# Shaping a helical minibinder for a MarR-type protein

A target phenylalanine, lying between a leucine and an arginine in sequence, marks an oily stretch of this binding site. The target is a bacterial HTH marR-type domain-containing protein, and the binder is a 94-residue design with three helices.

Target sequence: MNEKVELLLTGQQYKKFQEAYYSAILEEYSLSLIDVRVLLFLSEPGGYDTARDIVKVHGIAKSYVSKSIDKLIEKGFLERKHMRKDRRYVHLAVREEAFPVIDAMREQRKKMFQQLFRGVSEEQLELLGEIARKINANITEMEGLYE

Starting binder: SSRRKERKLIKEVLWEVLDVLAFLNDDDDPSDEQVDRALSSLKFRAQRKVERAVAESGDDDDREDLRAFVNAILRVFMAIIRFFFRAARRERER

All structures and binding effects here are model predictions, untested by experiment.

That phenylalanine is target Phe117, which meets the binder's first helix. The second helix lies against target Val57, and the third reaches both target Asn136 and the target's N-terminal helix. Each variant carries several swaps in the binder and is compared with the template, the best design so far.

## F44L/V70A

F44L/V70A is predicted to be tolerated. In the second helix, binder Phe44 rests on target Tyr48 and Val57, whereas leucine meets target Lys56 instead. Binder position 70 makes no lasting contact as either valine or alanine. The aromatic ring seems dispensable, but the starting design remains the template.

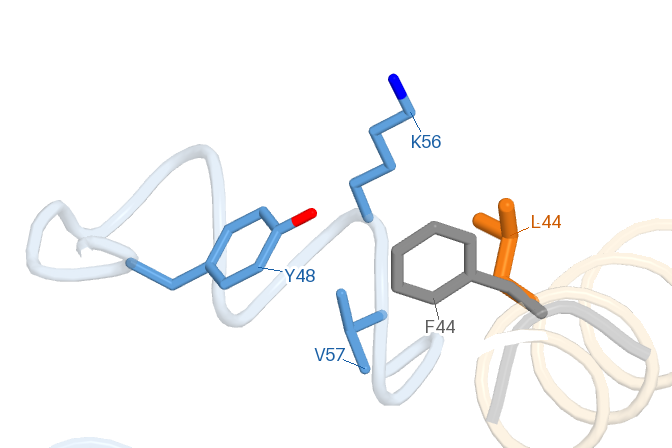
F44L beside target Tyr48, Lys56 and Val57, with the old side chain gray, the new one orange and target residues blue. Only one of the repeated predictions is pictured each time, with dashes for its possible hydrogen bonds; only those that persist from model to model count as bonds in the text.

## A22I/A72I/V76Y

A22I/A72I/V76Y is predicted to be damaging. All three side chains grow. Binder Ile22 adds target Tyr14 and Gln18 to its contact with Lys15, binder Ile72 reaches target Ala132 as well as Asn136, and binder Tyr76 stays on target Ile135. Meanwhile, binder Ala88 loses target Lys4. The added bulk may disturb how the helices sit, so extra contact need not mean better fit.

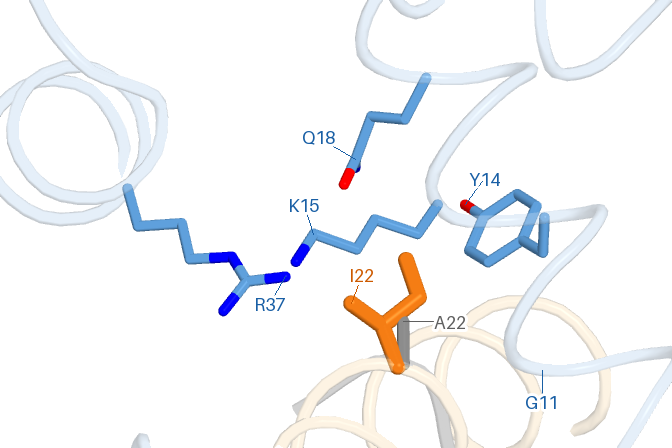
A22I near target Gly11, Tyr14, Lys15, Gln18 and Arg37.

## L21I/R48N/V76T/A88T

The prediction for L21I/R48N/V76T/A88T is also damaging. Binder Ile21 loses leucine's packing against target Leu7, and binder Thr88 leaves target Lys4. Binder Asn48, short and uncharged, gives up arginine's salt bridge to target Glu44 and its contacts with Pro45 and Tyr48. Binder Thr76 still meets target Ile135, but brings a hydroxyl to a nonpolar partner. Any of these could contribute.

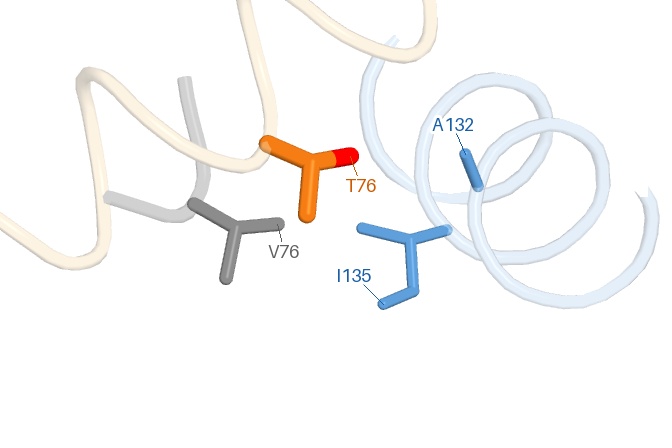
V76T beside target Ala132 and Ile135.

## N25S/R45Q/A72S

N25S/R45Q/A72S is predicted to be advantageous. Late in the first helix, binder Ser25 keeps target Leu8 and Gln12 and also nestles against Gly11, where the absent side chain allows a close approach. Binder Ser72 adds a hydrogen bond to target Asn136. Binder Gln45 still touches target Val57, though without arginine's backbone hydrogen bond. The small serines plausibly help, but neither is tested alone. This variant becomes the template.

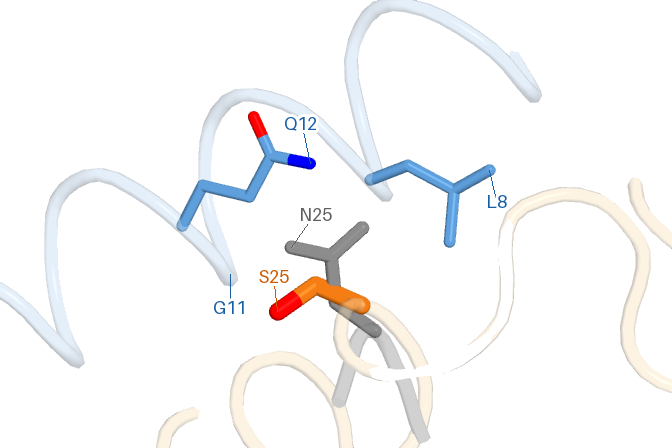
N25S with target Leu8, Gly11 and Gln12.

## E6S/L18R/R37L

E6S/L18R/R37L is predicted to be severely damaging. No reliable bound arrangement emerges, so the new contacts are unknown. In the template, binder Glu6 pairs with target Arg133, binder Leu18 packs against target Tyr14 and Leu116, and binder Arg37 only grazes target Gly59. Arginine at position 18 is the likeliest culprit, since burying a charge among nonpolar groups is costly.

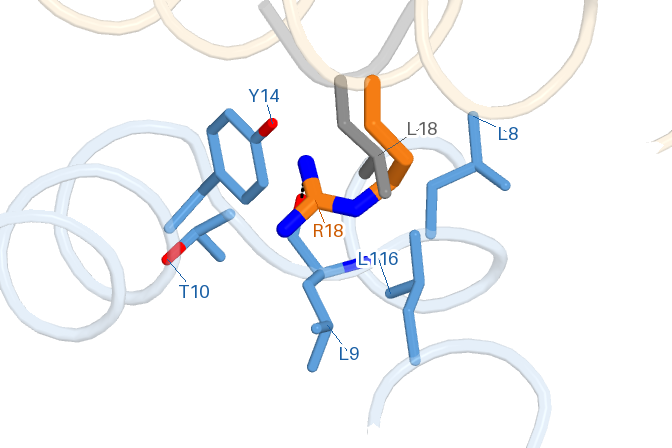
L18R amid target Leu8, Leu9, Thr10, Tyr14 and Leu116.

## S72Y/R75H/R92W

For S72Y/R75H/R92W, all in the third helix, the predicted effect is damaging. Binder Tyr72 lies on target Arg133 and Asn136 but lacks serine's hydrogen bond. Binder His75 still bonds to target Asn136, while losing arginine's links to Thr140 and Glu143. Binder Trp92 removes a positive charge near target Lys4 but finds no steady partner. As with isoleucine earlier, position 72 may be short of room.

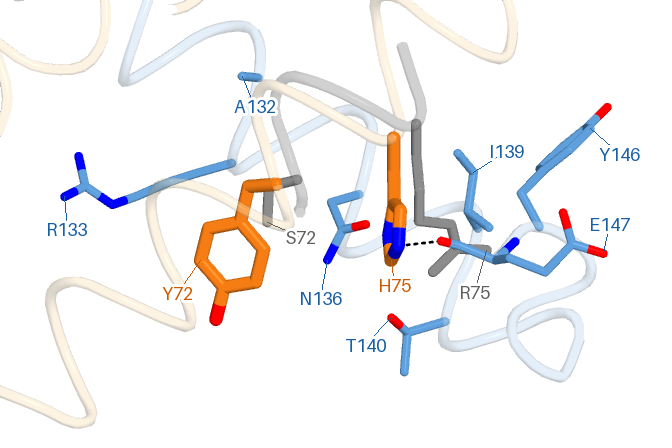
R75H and S72Y near target Ala132, Arg133, Asn136, Ile139, Thr140, Tyr146 and Glu147.

## R75V/F84A

R75V/F84A is predicted to be tolerated, leaving the template unchanged. Binder Val75 just brushes target Asn136, surrendering arginine's hydrogen bonds and its salt bridge to target Glu143. Binder Ala84 keeps target Glu3 but loses Leu7. Polar contacts often gain little over bonding to water, which may explain why Arg75 can go.

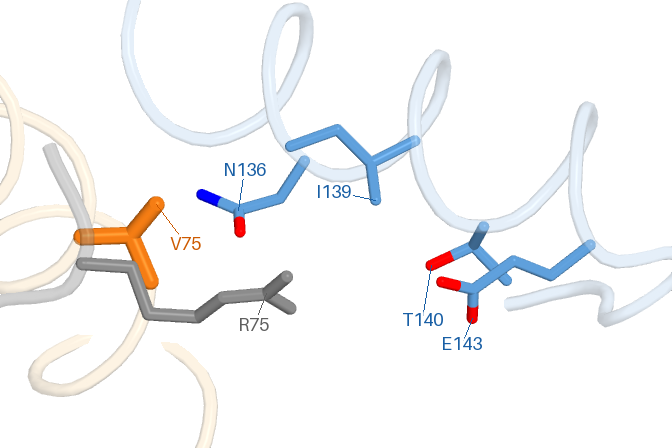
R75V beside target Asn136, Ile139, Thr140 and Glu143.

## K11R/S41T/R75V/A88V

Together, K11R/S41T/R75V/A88V are predicted to be damaging. Binder Arg11 preserves lysine's packing and adds a salt bridge to target Glu122. Binder Thr41 keeps the hydrogen bond to target Val57's backbone but loses His58, and binder Val88 retains target Lys4 but loses Met1. Binder Val75 touches target Asn136. Since R75V appeared in a tolerated variant, suspicion falls on the other swaps, perhaps the branched side chains replacing small ones at 41 and 88.

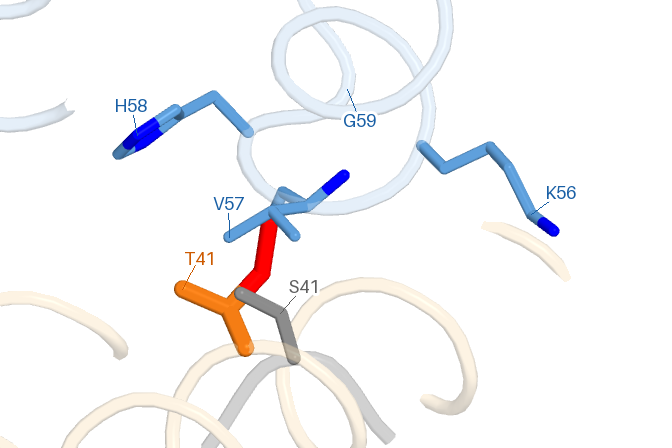
S41T against target Lys56, Val57, His58 and Gly59.

## F85S/E91L

F85S/E91L is expected to be damaging. Binder Phe85 covers target Lys4, Leu7 and Leu8, and serine holds none of them. Binder Leu91 drops glutamate's contact with target Met1, while binder Ser25 also loses target Leu8. Uncovering the target's leucines is the more plausible cause, though the swaps are not separated.

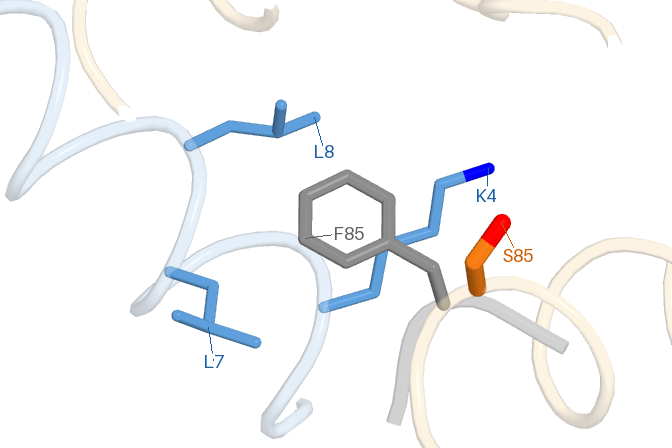
F85S facing target Lys4, Leu7 and Leu8.

## L14I/W15F/L18V/R37Q

L14I/W15F/L18V/R37Q is predicted to be neutral and is not carried forward. Binder Phe15 reproduces tryptophan's packing on target Arg109, Met112, Phe113 and Leu116. Binder Ile14 keeps target Phe117 but loses Leu128, binder Val18 keeps target Tyr14 but loses Leu116, and binder Gln37 settles on target Gly59. This face apparently accepts some reshaping while positions 14, 15 and 18 stay nonpolar.

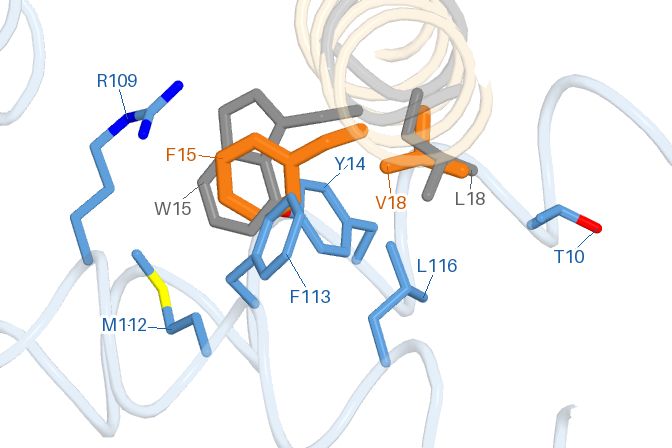
W15F and L18V among target Thr10, Tyr14, Arg109, Met112, Phe113 and Leu116.

## E6R/E12V/D19F/R37N

E6R/E12V/D19F/R37N is predicted to be tolerated, so the template stands. Binder Arg6 loses the salt bridge to target Arg133, and binder Val12 scarcely reaches target Phe113. Binder Phe19 trades a hydrogen bond with target Gln18 for packing on target Arg37. Binder Asn37 has no steady partner. That binder Glu6 and Arg37 can both be replaced strengthens the case against L18R.

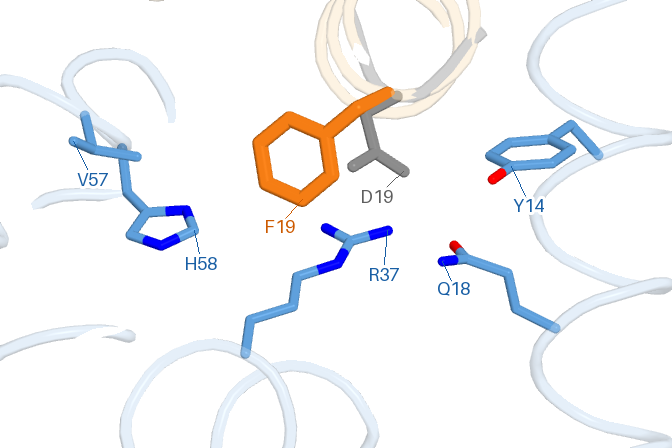
D19F near target Tyr14, Gln18, Arg37, Val57 and His58.

## R3K/V35L/F69L/F84Y

The combination R3K/V35L/F69L/F84Y is predicted to be advantageous and becomes the template. Binder Leu69 retains target Gly129 and Arg133, and binder Tyr84 retains target Glu3 and Leu7. Binder Lys3 loses arginine's salt bridge to target Glu126, while binder position 35 stays off the interface. These contacts do not explain the gain. Subtle reseating might: binder Ser25 now bonds to target Gln12's backbone, and binder Ser72 adds target Ala132 and Arg133.

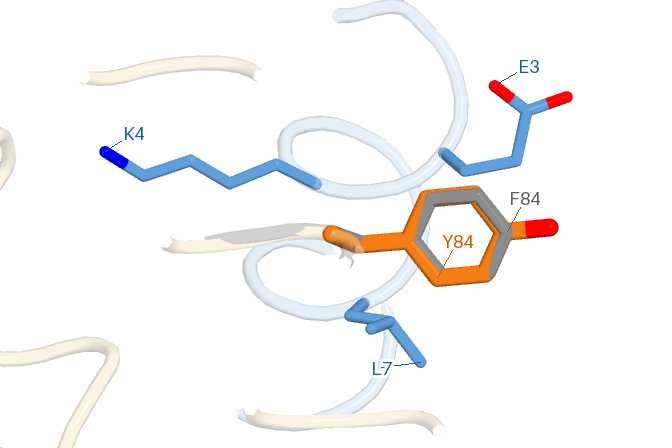
F84Y beside target Glu3, Lys4 and Leu7.

## W15V/I73L

W15V/I73L is predicted to be advantageous. Binder Trp15 spreads across target Tyr14, Arg109, Met112, Phe113 and Leu116, whereas valine touches only Phe113 and, newly, Phe117. Binder Leu73 meets target Ala132 just as isoleucine does, and binder Arg48 regains its salt bridge to target Glu44. A compact residue may sit better against the phenylalanines, or leucine may better suit the third helix. Both swaps enter the template.

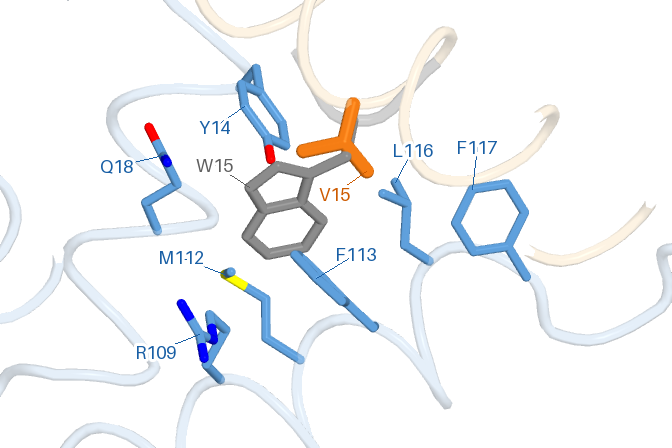
W15V with target Tyr14, Gln18, Arg109, Met112, Phe113, Leu116 and Phe117.

## S1N/L24I/K43R/Y84A

S1N/L24I/K43R/Y84A is computed to be tolerated and is set aside. Binder positions 1 and 43 have no lasting target contact before or after. Binder Ile24 rests more fully on target Leu8, though binder Pro30 leaves it. Binder Ala84 again loses target Leu7, suggesting that a ring here is optional.

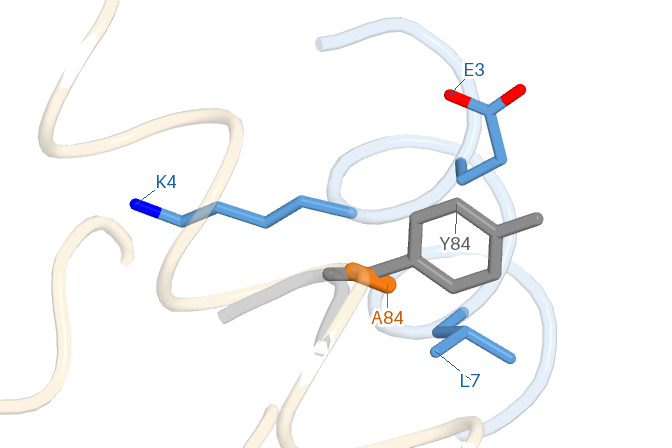
Y84A near target Glu3, Lys4 and Leu7.

## F23Q/D32R/S72A/R75V

With F23Q/D32R/S72A/R75V, the predicted effect is neutral, and the template is retained. Binder Gln23 exchanges packing on target Arg37, His58 and Ile60 for a hydrogen bond to the His58 backbone. Binder position 32 remains off the interface. Binder Ala72 and Val75 both touch target Asn136 without their predecessors' hydrogen bonds, so small size may matter more than the hydroxyl at 72.

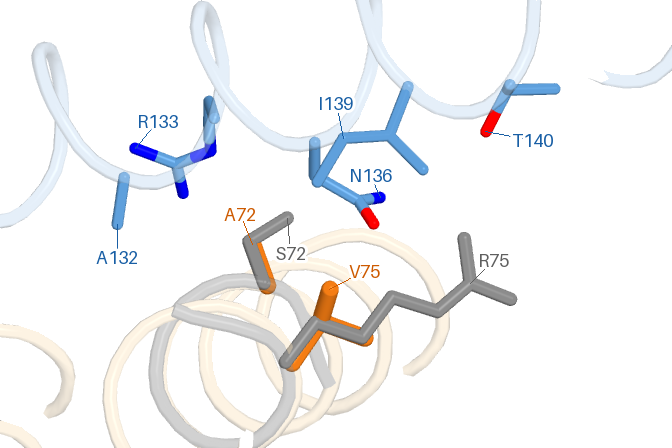
S72A and R75V beside target Ala132, Arg133, Asn136, Ile139 and Thr140.

## What this target asks of a binder

The best design combines N25S/R45Q/A72S, R3K/V35L/F69L/F84Y and W15V/I73L. It is predicted to be far better than the start, with a confidently modelled interface.

Final binder: SSKRKERKLIKEVLVEVLDVLAFLSDDDDPSDEQLDRALSSLKFQAQRKVERAVAESGDDDDREDLRALVNSLLRVFMAIIRFYFRAARRERER

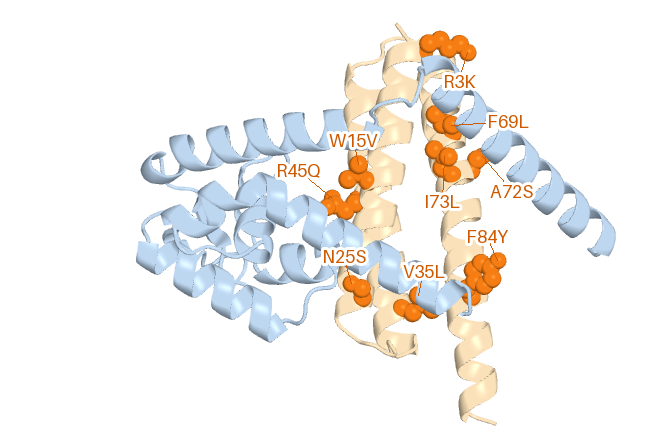
The final complex, with the target pale blue, the binder pale orange and side chains that differ from the start as orange spheres.

The predictions favor nonpolar residues at binder positions 14, 15 and 18, against target Tyr14, Phe113, Leu116 and Phe117, with valine sufficient at 15. They also favor keeping binder Leu21 and Phe85 over the target's N-terminal leucines, Val76 on target Ile135, and Arg48 within reach of target Glu44.

Small side chains appear to suit close approaches: binder Ser25 by target Gly11, Ser41 by target Val57, serine or alanine at 72 by target Asn136, and Ala88 by target Lys4. Binder positions 6, 75 and 84 are more permissive.

Although every swap is judged in combination, the predictions argue against charge at binder position 18, added bulk at 72 or 88, and loss of the hydrophobic side chain at 85.